Biochemist: What is the target, and where does the binder sit?

Structural biologist: It is a putative transcriptional regulator from Armatimonas, possibly just one domain of it.

Target sequence: MQSTEKLSRRERQFMDIIWERGQASVAEVLEALPDPPGYNTVRALLGVLERKGHLTHTEEDGRYVYLPVAPAHAVAKTALERVVTTFFGGSIERTVMTLLQSRERHLSDDELTRLSALIAEAKESEKAP

Biochemist: The starting design is a 93-residue minibinder: SSISESVVEEVYEKLERLEAKAEKMLEEGPKSEEEGEEQAEGFDAKYDAIKAIIEAEARRTGDLAMAKELLEALDRVGAKGVAAIQKNIEKFN

Modelled complex:
């Protein structure tokens, strides 16, 4: 489970580099930083980010290559956005209609109540300046 | 050609001193985030200097087997420094 702790400024810098590039080794992070700390400092911070659940690594040619660990809900959100775009023309309404009409899925009274509250909350957000 | 015994001895003496520095950094952690950053910078500077000696001698002599052994020893000492730096980051983070 990925940590919900705030990232420090330096940690965010590292995460931004790795997200932008898709992956990075210690040396590649070092090269991308505008005012880099030393090699072992970069190693140390990448290890901290991995322990916090923000990164994982693979090994290529005897060196670690770090990759971002997407939080589970972000991965699900991205996959859902692709489905909505690809099959429903970007229409959230049509997507929801299809889900609600599915014979394999029934919403409980509690789920319906929670969905109604979410819809109400979304309407209020659309009215805010 | 091969990396001379005197260069190998010099490298191991420098590695021993760097290892002692890493152990001291772990034991006597910094009093502030700024002091921790200075300790990390000093450690990395010494690490880089040793690496440069090994790489220059490897290039001069072609002795890749001894260079690999020395770089592996350097990596092990580096890992101890990483542990100390990580502890500092987590303390002030």

Structural biologist: Its second and third helices face a mostly helical stretch of the target, from G38 to R51. Every structure and effect on binding here is computed, not measured. Each variant is compared with the reference, the best design so far, and all mutations are in the binder.

Biochemist: Is F43L with E90D likely to strengthen binding?

Structural biologist: No, it probably weakens it greatly. In the reference, F43 packs against target N40, while E90 touches target V48 and forms a salt bridge with R51. The variant has no reliable pose. Leucine loses the ring and aspartate has less reach, but either could be responsible.

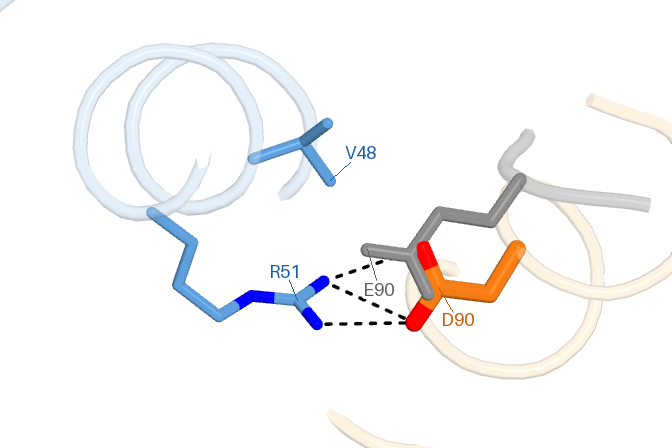
E90D near target V48 and R51, with the old side chain gray, the new one orange and target residues blue. Here and below, any dashes link polar atoms that lie close in one sampled model; only those that persist from model to model count as bonds in the text.

Biochemist: F43Y would impair recognition of the target. True?

Structural biologist: True, predicted recognition suffers badly. Tyrosine keeps the ring that meets target N40, yet the binder cannot be placed with confidence. Perhaps the added hydroxyl lacks room or a hydrogen-bonding partner.

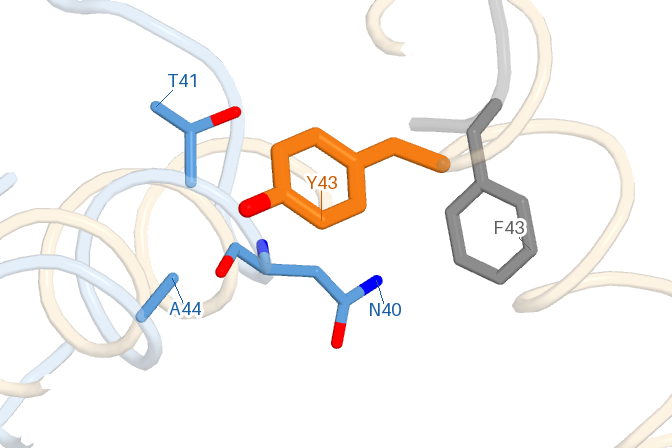
F43Y overlaid on the reference pose, near target N40, T41 and A44.

Biochemist: Does Q86F weaken or strengthen the binder's grip?

Structural biologist: It weakens the modelled grip sharply. Q86, on the third helix, packs against target A44 and V48 and hydrogen-bonds to R51 and the A44 backbone. Phenylalanine is bulkier and cannot make those bonds, which may be why no dependable complex emerges.

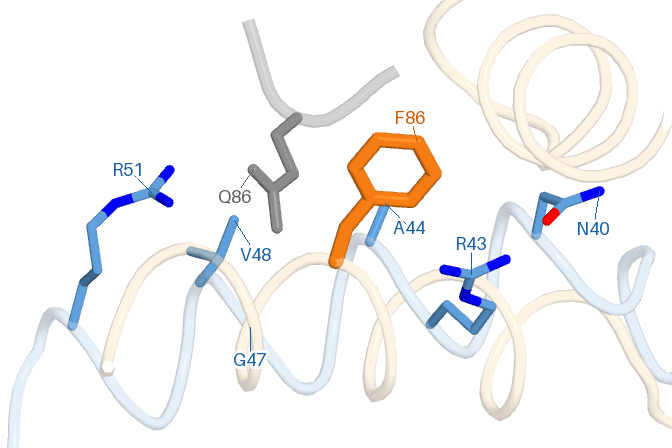
Q86F overlaid on the reference pose, near target N40, R43, A44, G47, V48 and R51.

Biochemist: Would Y47R help or hurt the interaction?

Structural biologist: It is predicted to hurt a great deal. Y47, on the second helix, rests against target Y39 and N40, and with arginine the docking becomes uncertain. I suspect a flexible, charged chain is a poor substitute for that broad aromatic surface.

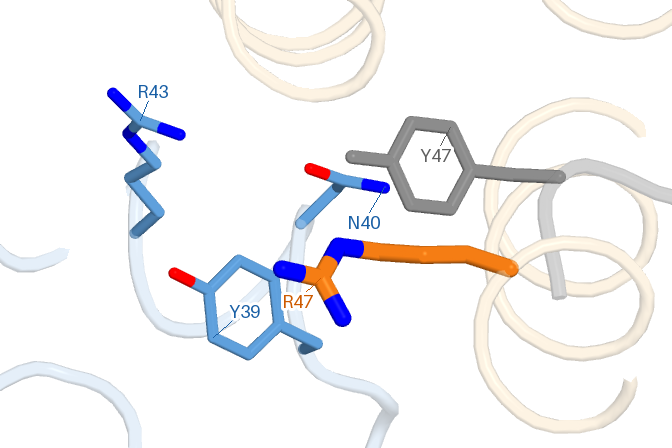
Y47R beside target Y39, N40 and R43.

Biochemist: Suppose we introduce A40K and N93R. What happens to binding?

Structural biologist: Predicted binding falls steeply. Binder A40 only grazes target T41, and the terminal N93 brushes target E11 and K52. The variant gives no trustworthy pose. Both mutations add bulk and positive charge near an arginine-bearing site, but such faint contacts don't settle the cause.

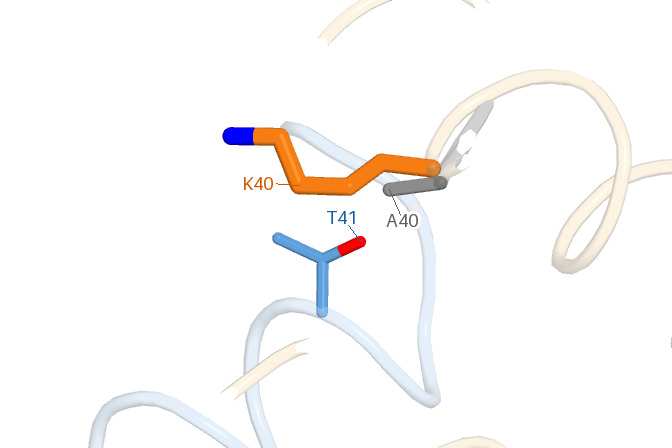
A40K overlaid on the reference pose, near target T41.

Biochemist: Are I85V and I89E together likely to strengthen binding?

Structural biologist: No, they probably weaken it severely, and the pose becomes unreliable. On the third helix, I85 packs against target N40, T41 and A44, and I89 against A44 and L45. Valine trims one nonpolar contact and glutamate puts charge into the other; either could be costly.

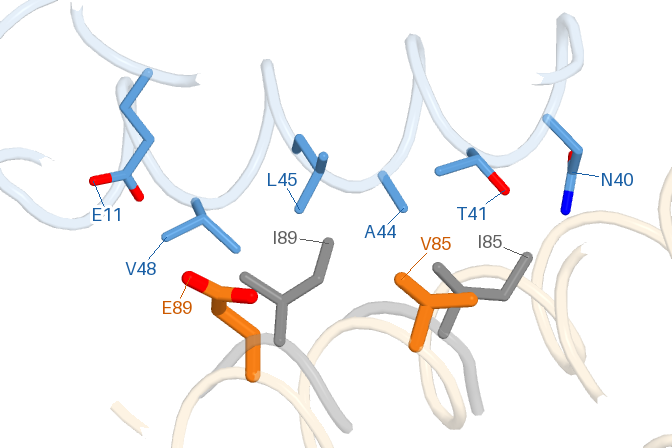
I89E and I85V near target E11, N40, T41, A44, L45 and V48.

Biochemist: K21M with P30A would impair recognition. True?

Structural biologist: Not true; recognition is predicted to improve, and this becomes the reference. Position 21 is in the first helix and position 30 in a loop. Neither holds a contact with the target before or after, so the interface doesn't explain the gain. An effect on the binder's own fold is possible.

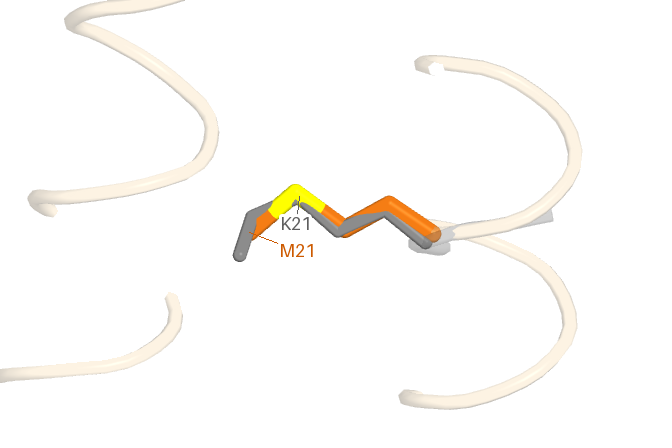
K21M, with no target residue close enough to show.

Biochemist: Does E35D loosen or tighten the grip?

Structural biologist: It loosens the computed grip drastically, leaving no convincing pose. E35, in the second helix, has no lasting target contact, so contacts offer no explanation. Aspartate favors helices less than glutamate does, which might matter.

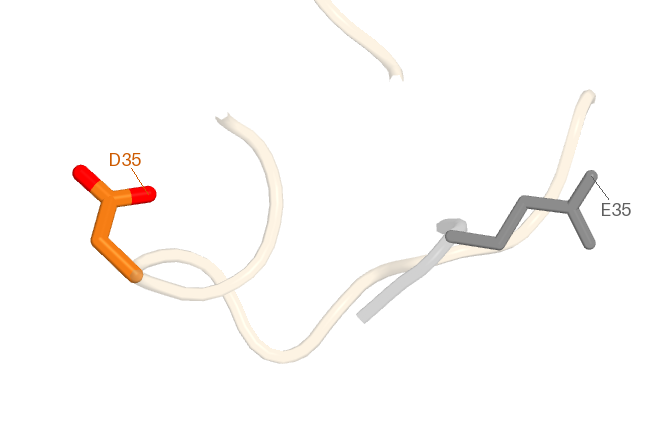
E35D overlaid on the reference pose, with no target residue close enough to show.

Biochemist: Would Y47L with I85V help or hurt?

Structural biologist: Hurt, heavily, in the prediction. The ring against target Y39 and N40 goes, and the side chain against N40, T41 and A44 shrinks. The binder finds no clear placement. Staying hydrophobic is apparently not enough, though this pair cannot tell us which mutation matters.

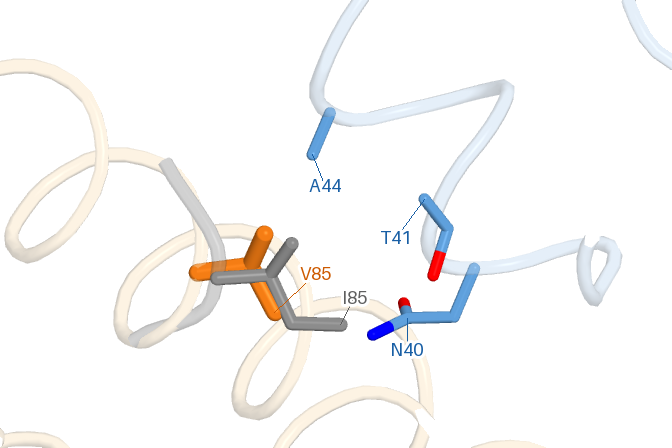
I85V beside target N40, T41 and A44.

Biochemist: What happens to binding with A56E?

Structural biologist: Predicted binding stays about the same. This second-helix position makes no persistent target contact as alanine or glutamate, which may be why the charge is tolerated. The reference keeps alanine.

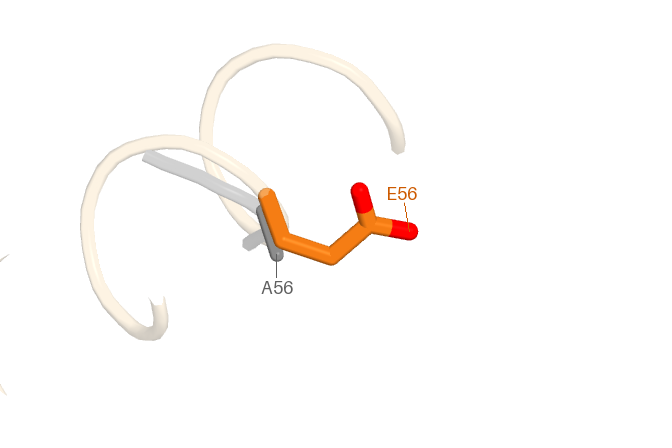
A56E, with no target residue close enough to show.

Biochemist: Is V82A likely to strengthen binding?

Structural biologist: Yes, likely by a large margin, and it joins K21M and P30A in the reference. Alanine packs against the same target residues as valine: N40, R43 and A44. The changes are in its neighbors. Binder D75 adds a backbone-mediated hydrogen bond with target R43. Q86 gives up its bonds to R51 and the A44 backbone, and now packs against target G47 and bonds to its backbone. I89 loses touch with A44. My inference is that the smaller side chain lets the third helix settle more comfortably against the target.

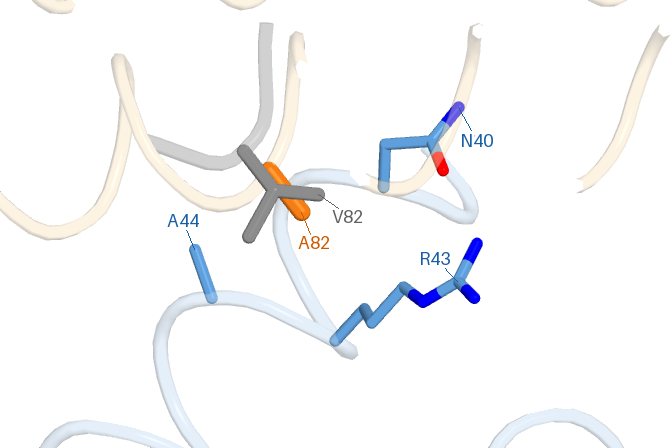
V82A beside target N40, R43 and A44.

Biochemist: Q86N with E90P would impair recognition. True?

Structural biologist: True, predicted recognition is much poorer. The shorter N86 bonds to target R51 and the A44 backbone, but loses the G47 bond and the packing on A44, G47 and V48. P90 loses both the V48 contact and the R51 salt bridge, and proline may also distort the helix. Their shares of the damage can't be separated.

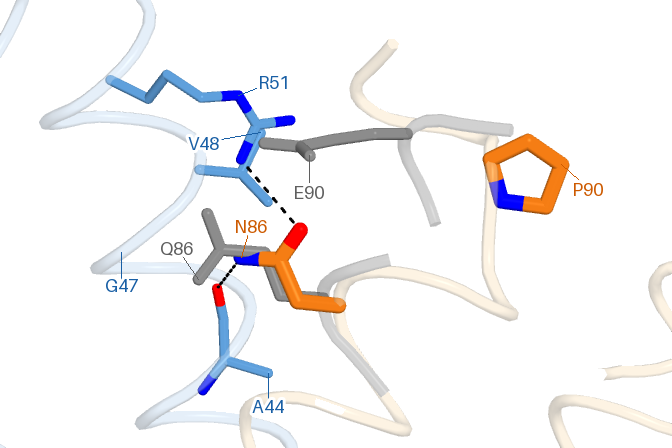
Q86N and E90P near target A44, G47, V48 and R51.

Biochemist: Do Y47Q and G78D weaken or strengthen the grip?

Structural biologist: They are expected to weaken it greatly, and no pose is credible. Glutamine removes the ring from target Y39 and N40. Binder G78 lies just within reach of target N40 and R43, so aspartate might crowd that spot, although its own effect is unknown.

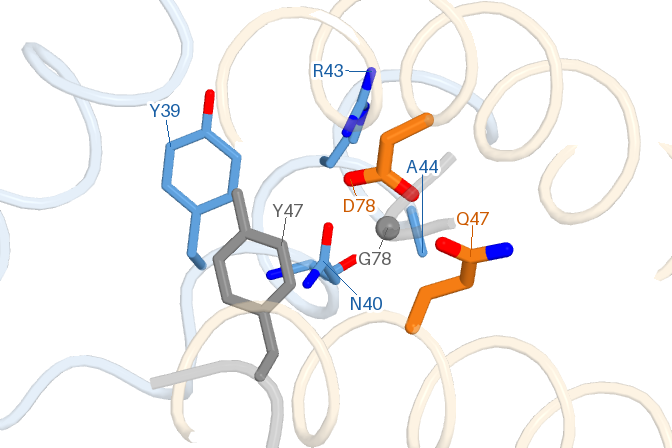
Y47Q and G78D overlaid on the reference pose, near target Y39, N40, R43 and A44.

Biochemist: Would I89M with E90R help or hurt?

Structural biologist: The model says hurt, substantially. M89 keeps isoleucine's contacts with target L45 and V48 and adds A44. But R90 sets a positive charge beside target R51 where there was a salt bridge, and Q86 loses its bond to the G47 backbone. Repulsion is a plausible cause, though methionine isn't cleared.

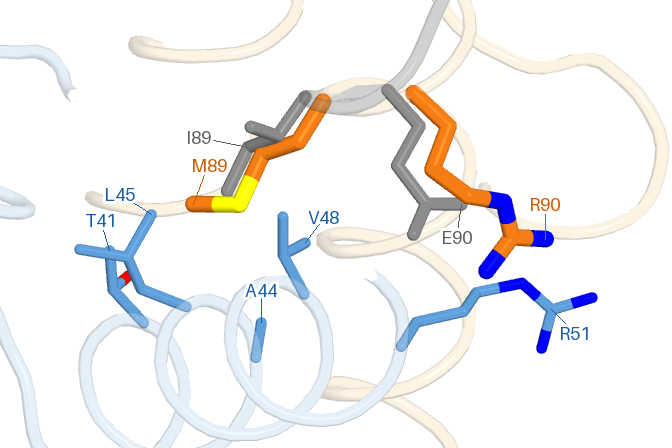
I89M and E90R near target T41, A44, L45, V48 and R51.

Biochemist: What happens with Y47Q alone?

Structural biologist: Predicted binding drops sharply, again without a settled pose, so this mutation is damaging even without G78D. A polar amide apparently cannot replace the ring against target Y39 and N40.

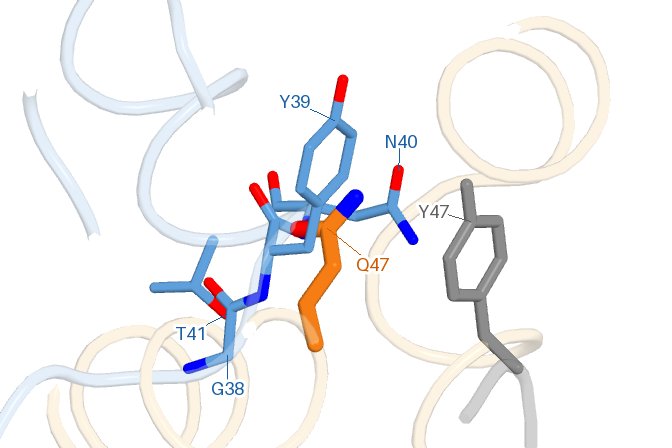
Y47Q overlaid on the reference pose, near target G38, Y39, N40 and T41.

Biochemist: Is Y47L by itself likely to strengthen binding?

Structural biologist: No, it probably weakens it greatly, leaving the docking in doubt even with I85 intact. Charged, polar and aliphatic replacements all fare badly, suggesting that target Y39 and N40 suit tyrosine's flat ring, and possibly its hydroxyl.

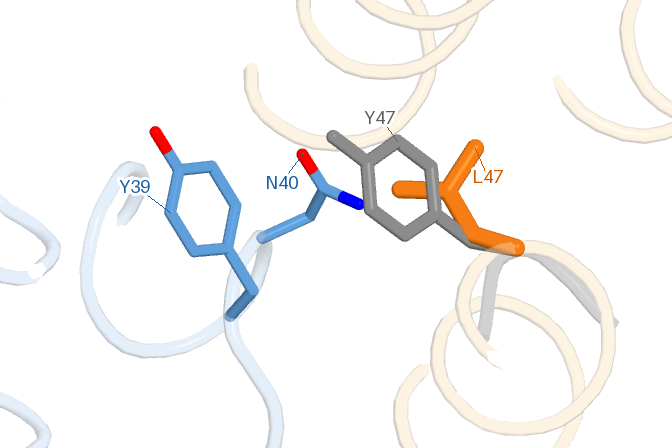
Y47L overlaid on the reference pose, near target Y39 and N40.

Biochemist: F43A would impair recognition. True?

Structural biologist: True, and severely so in the prediction, which yields no firm pose. Alanine removes the ring that packs against target N40. Since tyrosine also does poorly, I infer a close fit for phenylalanine, whether against the target or within the binder.

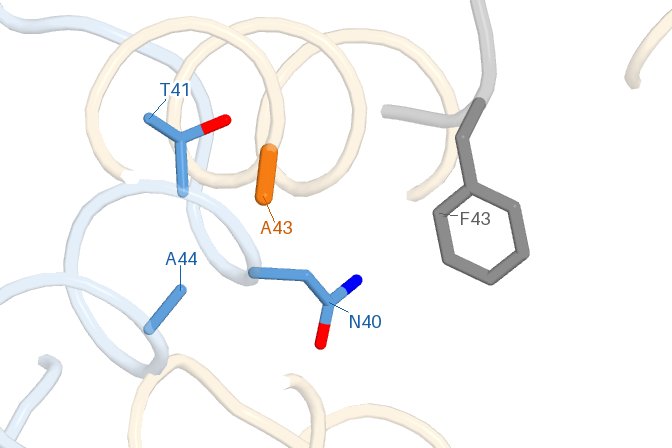
F43A overlaid on the reference pose, near target N40, T41 and A44.

Biochemist: Does D44Q with A79L weaken or strengthen the grip?

Structural biologist: It weakens the predicted grip considerably. Binder D44 packs against target G38 and N40 and hydrogen-bonds to both backbone and side chain of N40 and T41. Q44 keeps the G38 contact and the N40 bonds, but loses T41 and the packing on N40. L79 packs against target R43, which alanine only skims, while Y47 loses its contacts with Y39 and N40. A short carboxylate probably caps the start of the target's helix better, but leucine's bulk could also shift the binder.

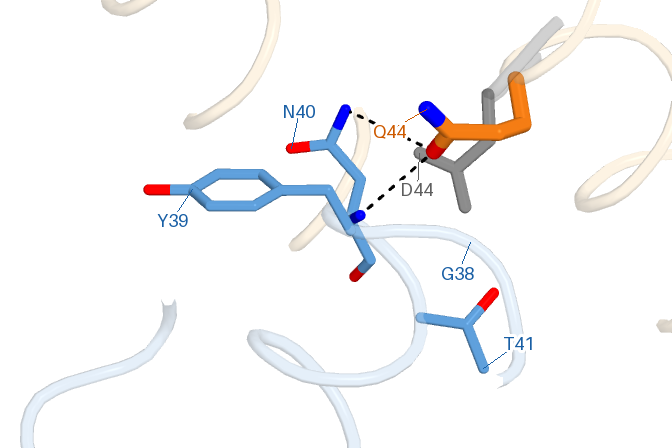
D44Q beside target G38, Y39, N40 and T41.

Biochemist: Which design is best overall?

Structural biologist: The one carrying K21M, P30A and V82A. Its predicted binding is far better than the starting design's, and its interface is modelled with confidence.

Final sequence: SSISESVVEEVYEKLERLEAMAEKMLEEGAKSEEEGEEQAEGFDAKYDAIKAIIEAEARRTGDLAMAKELLEALDRVGAKGAAAIQKNIEKFN

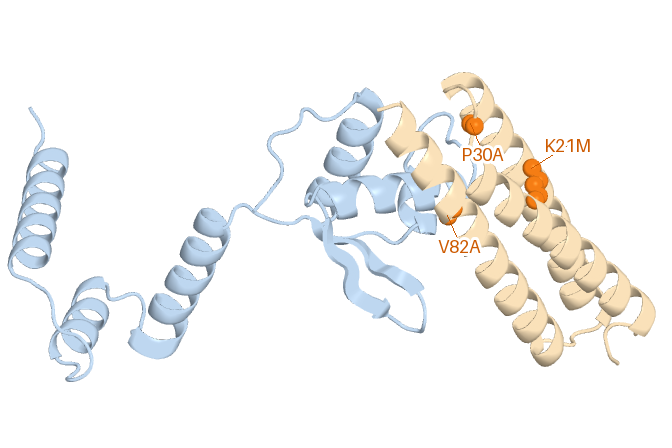
The final complex, with the target pale blue, the binder pale orange and side chains that differ from the start as orange spheres.

Biochemist: So what does this target want from a binder?

Structural biologist: On the binder's second helix, the predictions favor phenylalanine at 43 and tyrosine at 47 against target N40 and Y39, with aspartate at 44 bonding to N40 and T41. On the third, they favor a small alanine at 82 and glutamine at 86, reaching the target's G47 backbone. The best design also has isoleucines at 85 and 89 along target T41, A44, L45 and V48, and acidic D75 and E90 paired with target R43 and R51. The case for D44, I85, I89 and E90 rests on contacts and paired mutations, and that for D75 on contacts alone.

The predictions argue against replacing either aromatic, putting a bulky ring at 86 and, less certainly, placing charge at 89 or positive charge opposite target R51. Positions away from the interface need care too: the models favor keeping E35 and carrying M21 and A30 together.